The target is an Lrp/AsnC family transcriptional regulator from Paracoccus. The site of interest lies in the C-terminal part of the chain shown, where helices, strands and loops offer both nonpolar and charged side chains. All structures and outcomes here are computed, and none has been measured.

Target sequence: MSDTTDRRILRQLLADPSIPNPELAERAGVTPASLWRRLERMRETGVIRAIESRIDWRKLGYEVQVSLRFTLDKTEPRAFDDFMAAARKVPEVTEIQTFLGSVDLRLSVIARDMAHWQQLYRDSILTLPHVSDSDALMLVSTIKDVQELPI

The starting design, a 64-residue minibinder: SEWRKELRKAARQFIKEWEEFLGEVEVFDPDPGKSLLLRMNPKQMLRFFDLDDQYEALVAGFAQ

Structure prediction before any mutation:
């Protein structure tokens, strides 16, 4: 478990992921050298996995966002390989995740509008191979609820 | 805090009305945000395309 200083660093980083290291060190009350060592330890131990930009797809003209869940026919030995190869060819698929459980794969999909989503669903999603079950989760609203950090 | 209560009330009403028409409404929190999602199997999804104007009107109501 990270110490109190590490928690201060993480709070600042979550509040402003693009904060420059000198400012981060100052706000966390550590030297720049100490900050660097602590960040490297957190990356090495997996406390910090990645700092990534979140893309507001709507501002880039993508008004539709969908999460798709799939269960594949596991009696087919090439099911995952064939599905993954097909899904990677769809440019509107922004993320592919695999699981061990009742859901085998999840795709994140973006589309410009409902007409584009309808075409994409019929032409590129329903045609994905070896699917035994699927669900589409259409984004209705992002409920912005700033929760207290548990760290 | 008062606007947060009104949003939650509207979301519960939307969930109730939508579930009677198409399918389950799911609140999904993959990390770190929360989202209100409409969950549909392929048959429901194909039917949904005939109702997209109604969905867009409901989503616009939540954007307020």
């Amino acid at each position: 478990m990270s110490d109190t200083t590490d928690r201060r660093i993480l709070r600042q980083l979550l509040a402003d992921p693009s904060i420059p290291n000198p400012e981060l060190a100052e706000r966390a009350g550590v030297t720049p050298a100490s900050l660097w060592r602590r960040l490297e330890r957190m990356r090495e131990t997996g406390v910090i996995r990645a700092i990534e930009s979140r893309i507001d797809w709507r501002k880039l003209g993508y008004e539709v966002q969908v999460s798709l869940r799939f269960t594949l026919d596991k009696t087919e030995p090439r099911a995952f390989d064939d599905f993954m190869a097909a899904a990677r060819k769809v440019p509107e698929v922004t993320e592919i995740q695999t699981f061990l459980g009742s859901v085998d794969l999840r795709l994140s999909v973006i589309a410009r509008d409902m007409a584009h989503w309808q075409q994409l669903y019929r032409d590129s999603i329903l045609t994905l191979p070896h699917v035994s079950d699927s669900d589409a989760l259409m984004l209705v609203s992002t409920i912005k609820d700033v929760q207290e950090l548990p760290i | 805090s008062e606007w947060r209560k009104e949003l939650r009330k509207a979301a519960r009403q939307f969930i109730k009305e939508w579930e009677e028409f198409l399918g389950e409404v799911e609140v999904f929190d993959p990390d770190p945000g929360k989202s209100l999602l409409l969950r549909m199997n392929p048959k429901q999804m194909l039917r949904f395309f005939d109702l997209d104007d109604q969905y867009e009107a409901l989503v616009a109501g939540f954007a307020q």

Each trial edits the parent, meaning the best design so far. Edits always refer to binder residues. The first parent has no reliably modelled position on the target.

## Trial 1: The second helix

What does Y55F/V59E/F62Y do? Predicted affinity is lower. The edits move a hydroxyl between aromatic positions and add a negative charge, but neither design docks convincingly, so contacts cannot explain the drop.

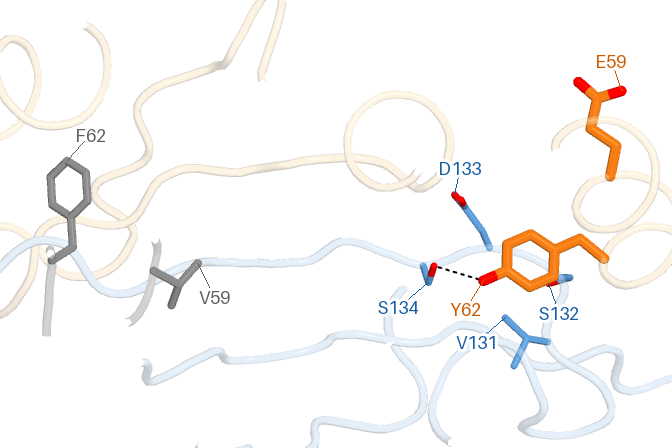
F62Y and V59E near the target's Val131 to Ser134, with old side chains gray, new ones orange and target residues blue. Here and below, any dashes link polar atoms that lie close in one sampled model; the text follows the consensus of the predictions, so the two can differ.

## Trial 2: Helix and loop

How does R8K/P32E fare? It scores below the parent. The first helix keeps its positive charge and a loop trades rigid proline for glutamate, but there is still no dependable pose to interpret.

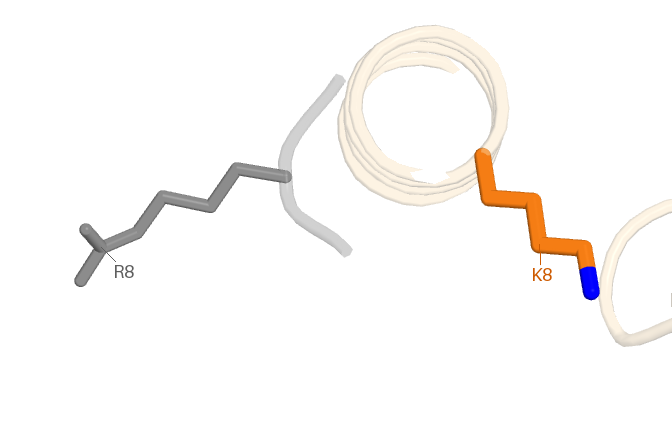
R8K, with no target residue close enough to draw.

## Trial 3: A ring and two loop residues

What comes of F14Y/G33V/S35T? The calculation favors it, and it becomes the parent. A defined pose appears, with Tyr14 against the target's Val146 and Leu149, Thr35 against its Ser141, and Val33 making no lasting contact. No single edit can be credited.

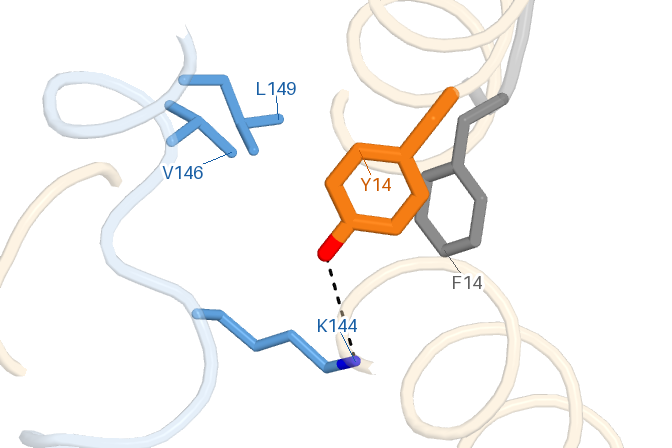
F14Y beside the target's Lys144, Val146 and Leu149.

## Trial 4: Acid to aromatic

What about D52Y alone? Predicted affinity is higher, and the edit is kept. In the second helix, Asp52 touched the target's Met114 and formed a salt bridge with its Lys144. Tyr52 gives up the bridge and stays on Met114. A ring plausibly suits that greasy methionine better than a carboxylate does, even though two packing contacts disappear elsewhere.

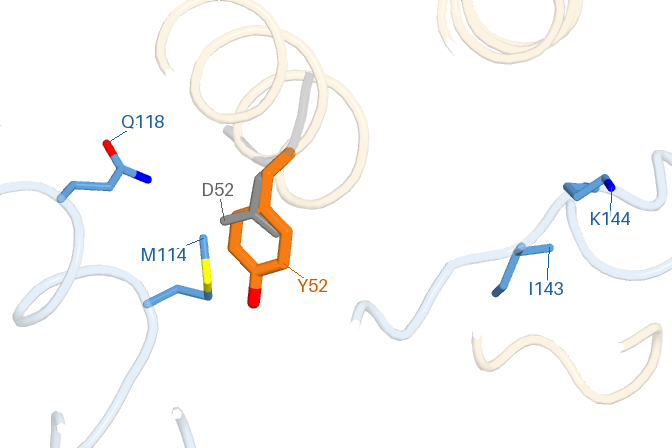
D52Y among the target's Met114, Gln118, Ile143 and Lys144.

## Trial 5: Two polar swaps

Where does T35S/D53N land? It scores above the parent and replaces it. Thr35 rested on the target's Leu139; the smaller Ser35 also reaches Ser141 and makes a backbone hydrogen bond to Lys144. Asn53 keeps aspartate's hydrogen bond to the target's Gln118 without the charge. Either the loop's new fit or the lost charge could be responsible.

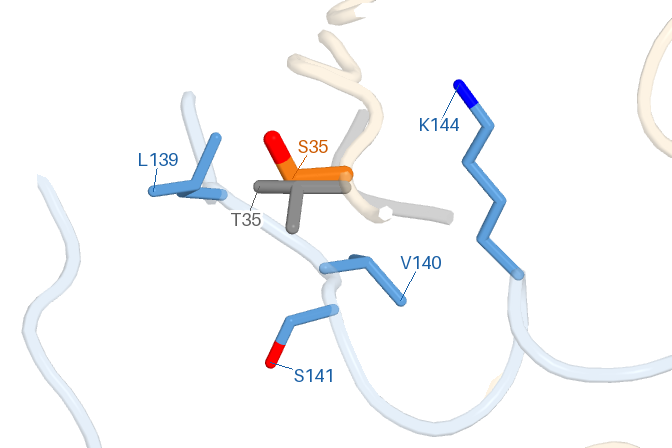
T35S near the target's Leu139, Ser141 and Lys144.

## Trial 6: Lysine, proline, phenylalanine

What happens with K34V/P42R/F49L? The calculation strongly disfavors it, and the pose becomes uncertain. Lys34 only grazed the target, but Pro42 lay on its Leu126, and Phe49 nestled among its Met114, Trp117, Gln118 and Tyr121. Leucine may fill that largely hydrophobic pocket poorly, though the edits are not separated.

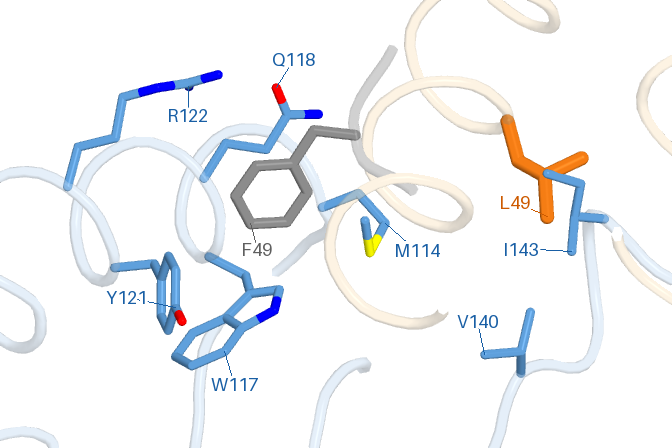
F49L with the target's Met114, Trp117, Gln118 and Tyr121.

## Trial 7: Both helices and a strand

Does A11G/L36M/V59S matter? It is predicted to be neutral, so the parent stays. Positions 11 and 59 only brush the target's tail, before and after. Met36 loses leucine's contact with the target's Lys144 but keeps the backbone hydrogen bond to Val140, which needs no particular side chain.

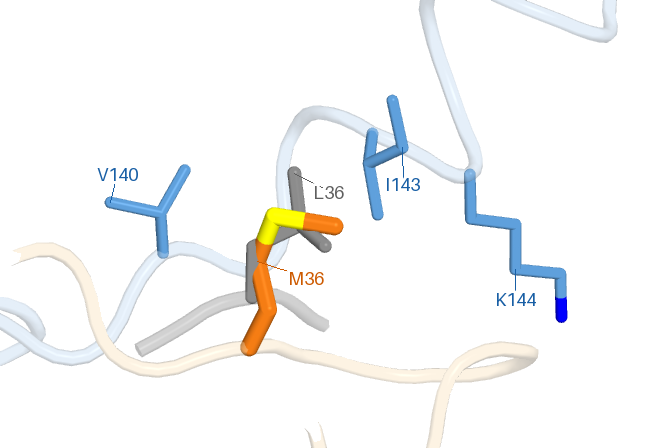
L36M beside the target's Val140, Ile143 and Lys144.

## Trial 8: Trading hydroxyls

What does Y14F/F28Y change? Predicted affinity is about the same, and the parent is retained. Phe14 leaves the target's Ile143 but still covers Val146 and Leu149, while Tyr28 sits more firmly on its Leu137. Two backbone hydrogen bonds to the target's Lys144 vanish, so gains and losses may cancel.

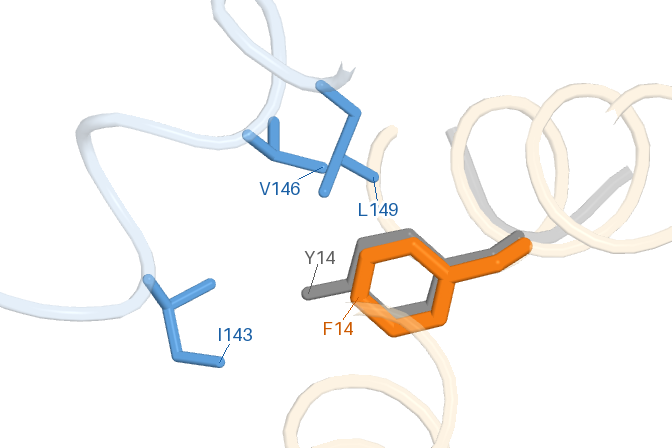
Y14F with the target's Ile143, Val146 and Leu149.

## Trial 9: The middle of the binder

How is R39M/M45F/F49L received? It scores far below the parent, with no trustworthy pose. Arg39, on the second strand, formed a salt bridge with the target's Asp135, while Met45 fitted against its Trp117, Tyr121 and Met138. Removing the charge and reshaping neighboring residues 45 and 49 probably disturbs several supports at once.

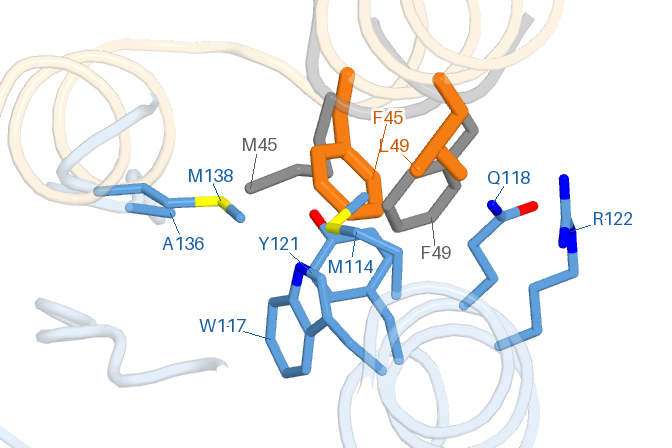
F49L and M45F near the target's Trp117, Tyr121 and Met138.

## Trial 10: Threonine, tyrosine, glycine

And R39T/F49Y/F62G? It is expected to hurt badly, and docking again becomes unreliable. Threonine cannot replace the salt bridge, tyrosine brings a hydroxyl to the Phe49 pocket, and glycine removes the ring that lay on the target's Pro150. Any of these could contribute.

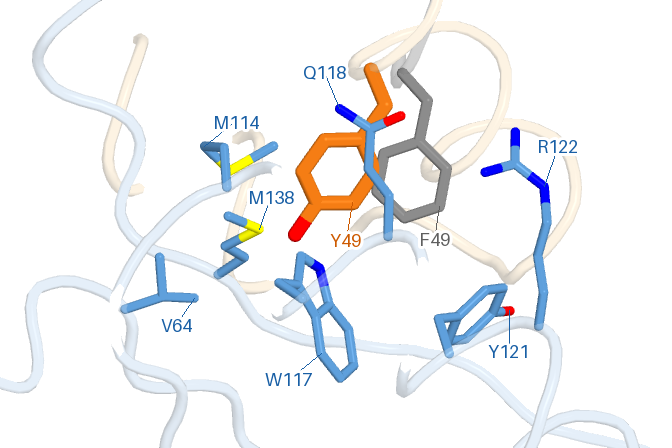
F49Y with the target's Met114, Trp117 and Tyr121.

## Trial 11: One hydroxyl

What does Y55F do by itself? The calculation is essentially indifferent, and the parent stands. Tyr55 touched the target's Thr142, Ile143 and Leu149, whereas Phe55 keeps only Leu149, and the binder's Leu37 picks up the target's Met138. The hydroxyl appears dispensable here.

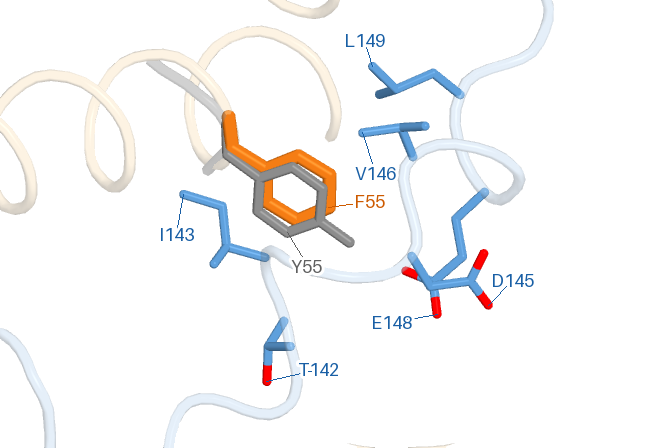
Y55F near the target's Thr142, Ile143 and Leu149.

## Trial 12: The first helix

How does R8K/A11L turn out? Predicted affinity is much lower. Arg8 leaned on the target's Ile151, and Ala11 skimmed Leu149 and Ile151. Neither replacement holds a contact, and the binder's Ile15 loses the target's Val146. Perhaps the bulkier leucine displaces the helix, or lysine is a poor stand-in for arginine.

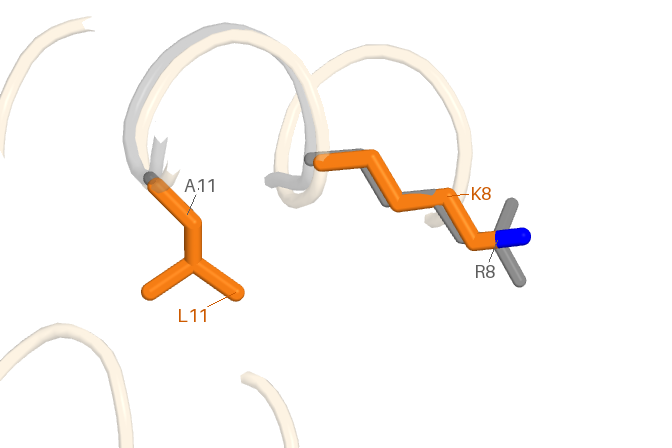
R8K and A11L, with no target residue close enough to draw.

## Trial 13: Serine and glycine

What follows from P42S/E56G? It is predicted to be deleterious. Pro42's snug contact with the target's Leu126 dwindles to a light touch, and Gly56 loses glutamate's faint contact with Thr142. The binder's Leu46 also slips off the target's Arg122. Less nonpolar surface and a floppier second helix are both possible causes.

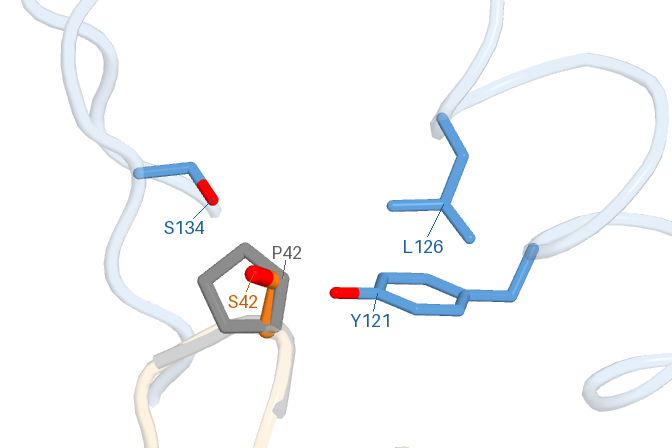
P42S with the target's Tyr121, Leu126 and Ser134.

## Trial 14: Three distant positions

What is the effect of R8M/N41S/F62V? It falls far below the parent in the calculation and has no settled pose. Arg8 and Phe62 held the target's terminal Ile151 and Pro150, while Asn41 made only glancing contacts. A weakened grip on that tail is one possible explanation.

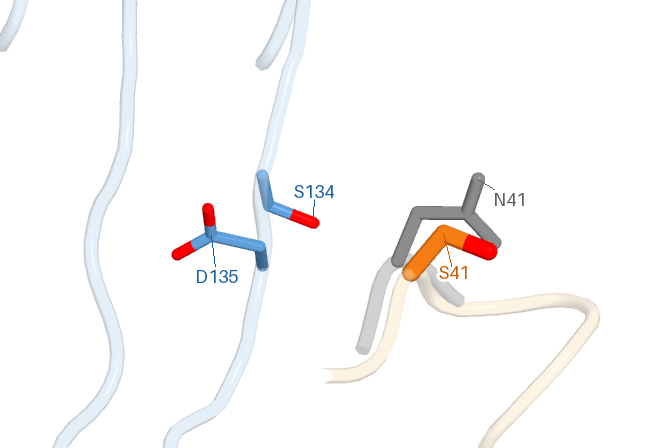
N41S beside the target's Ser134 and Asp135.

## Trial 15: Rings and a charge

How about R39A/F48S/F49W? Predicted affinity drops sharply, and the binder can no longer be placed with confidence. Alanine removes the salt bridge, serine removes a ring that covered the target's Met114, Met138, Val140 and Ile143, and tryptophan may crowd the Phe49 pocket. Their individual costs are unknown.

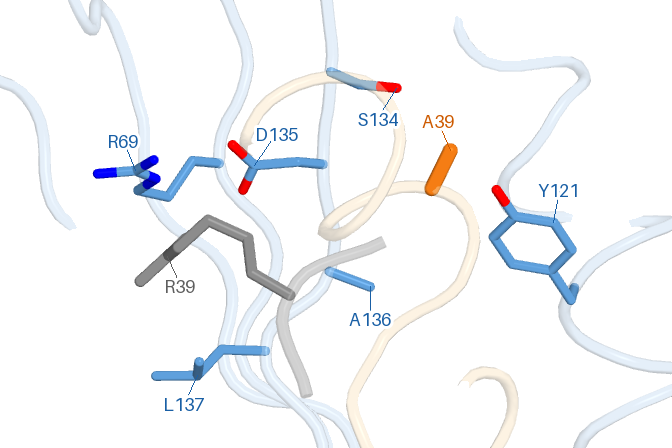
R39A near the target's Arg69, Asp135 and Leu137.

## Trial 16: The interface edges

Does N41H/V59I shift anything? It scores level with the parent, which is kept. Where Asn41 merely brushed the target, His41 hydrogen-bonds to the backbone of its Ser134. Ile59, like valine, hardly reaches the target's Leu149. Contacts lost at binder positions 35, 48 and 55 may offset the new bond.

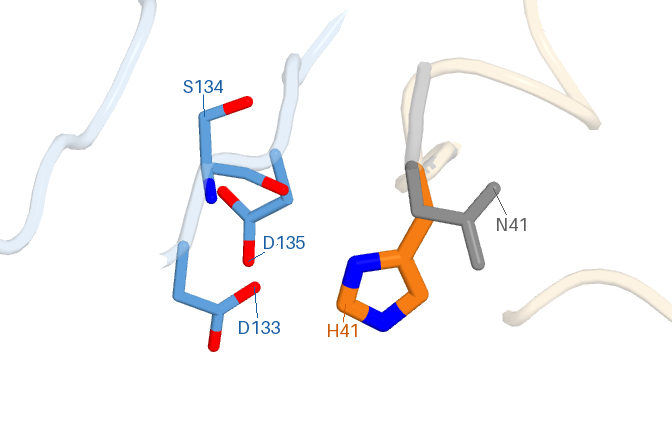
N41H beside the target's Asp133, Ser134 and Asp135.

## Trial 17: Helix, loop, helix

What does Y14F/V33G/Q54R bring? It is expected to help and becomes the parent. Phe14 keeps the target's Val146 and Leu149 while releasing Ile143, Gly33 grazes Lys144 as valine did, and position 54 has no stable contact either way. The binder's Leu37 gains the target's Met138, but other contacts go, so the interface does not clearly explain the gain.

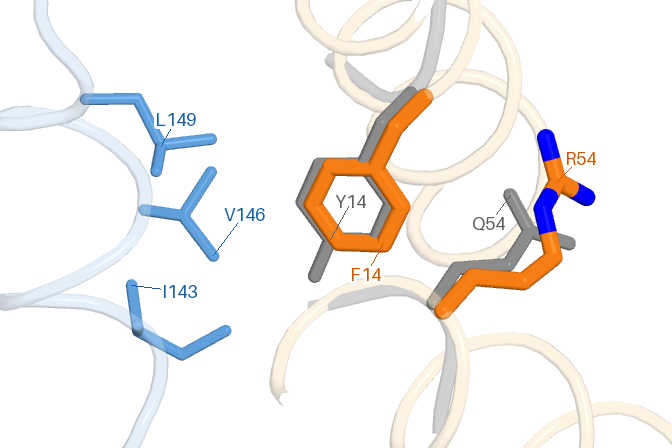
Y14F and Q54R, with the target's Ile143, Val146 and Leu149.

## Trial 18: Threonine, glutamate, tryptophan

Where does K34T/P42E/L58W leave things? It is predicted to be strongly deleterious. Position 34 remains marginal, Glu42 presses on the target's Leu126 where this parent's proline touched lightly, and Trp58 adds Val146 to leucine's contact with Leu149. Yet the binder's Arg12, Leu46 and Phe49 each lose a contact. A charge against leucine or an oversized ring might unsettle the fit.

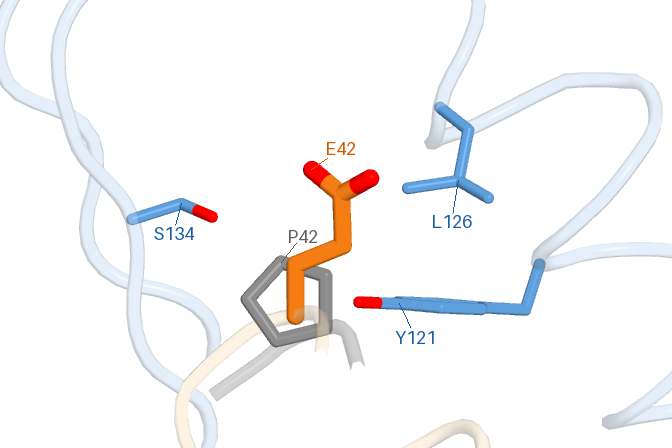
P42E with the target's Tyr121, Leu126 and Ser134.

## Trial 19: Two leucines and a tyrosine

What does L22V/L36H/Y52S do? The calculation disfavors it, so the parent remains. Position 22 stays off the interface. His36 keeps the backbone bond to the target's Val140 but loses leucine's packing on Ile143. Ser52 only skims the target's Met114, which tyrosine covered, consistent with the value of a ring suggested by trial 4.

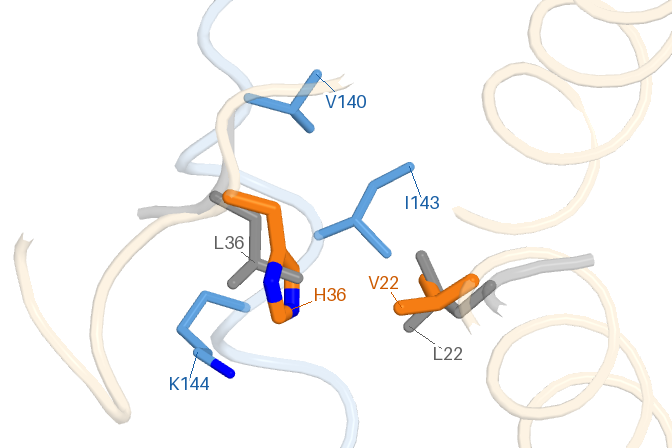
L36H and L22V, with the target's Val140, Ile143 and Lys144.

## What this target wants

The best design comes from trial 17. It scores far above the start and has a confidently predicted interface. Because the trial 3 edits were all eventually reversed, its net change is just D52Y/D53N/Q54R.

Final sequence: SEWRKELRKAARQFIKEWEEFLGEVEVFDPDPGKSLLLRMNPKQMLRFFDLYNRYEALVAGFAQ

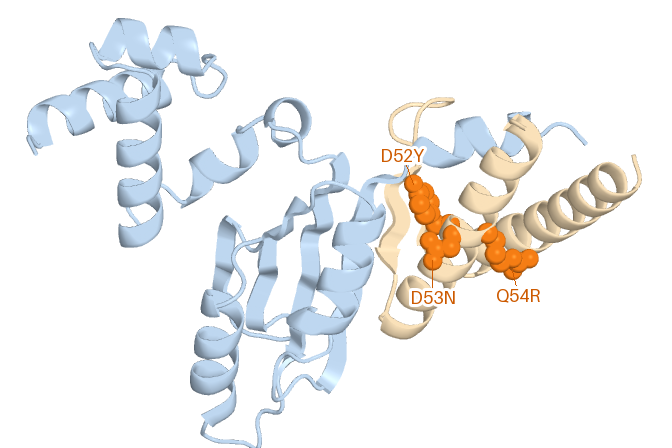
The final complex, with the target pale blue, the binder pale orange and side chains that differ from the start as orange spheres.

The predictions favor a binder strand that pairs with the target's, with backbone hydrogen bonds from Leu36, Leu38 and Met40 to the target's Val140, Met138 and Ala136. Alongside it, Arg39 supplies a positive charge for the target's Asp135, despite the target's Arg69 nearby.

The binder's second helix should present Met45, Leu46, Phe48 and Phe49 to the largely hydrophobic surface around the target's Met114, Trp117, Tyr121 and Met138. The clearest single preference is tyrosine over aspartate at position 52, next to the target's Met114, while Asn53 offers a neutral partner for its Gln118.

The target's tail, from Val146 to Ile151, is best covered by nonpolar surface from the binder's Phe14, Ile15, Trp18, Tyr55, Leu58 and Phe62, with Arg8 and Arg12 lying on its last residue. Either phenylalanine or tyrosine serves at positions 14 and 55.

The calculations argue against replacing the binder's Arg8, Arg39, Pro42, Phe49 or Phe62. Every variant that did so scores lower, although each carried other edits too, and Arg39 never changed without Phe49. Extra bulk at positions 11 and 58 also deserves caution, as does any new contact that comes at the expense of existing hydrophobic packing.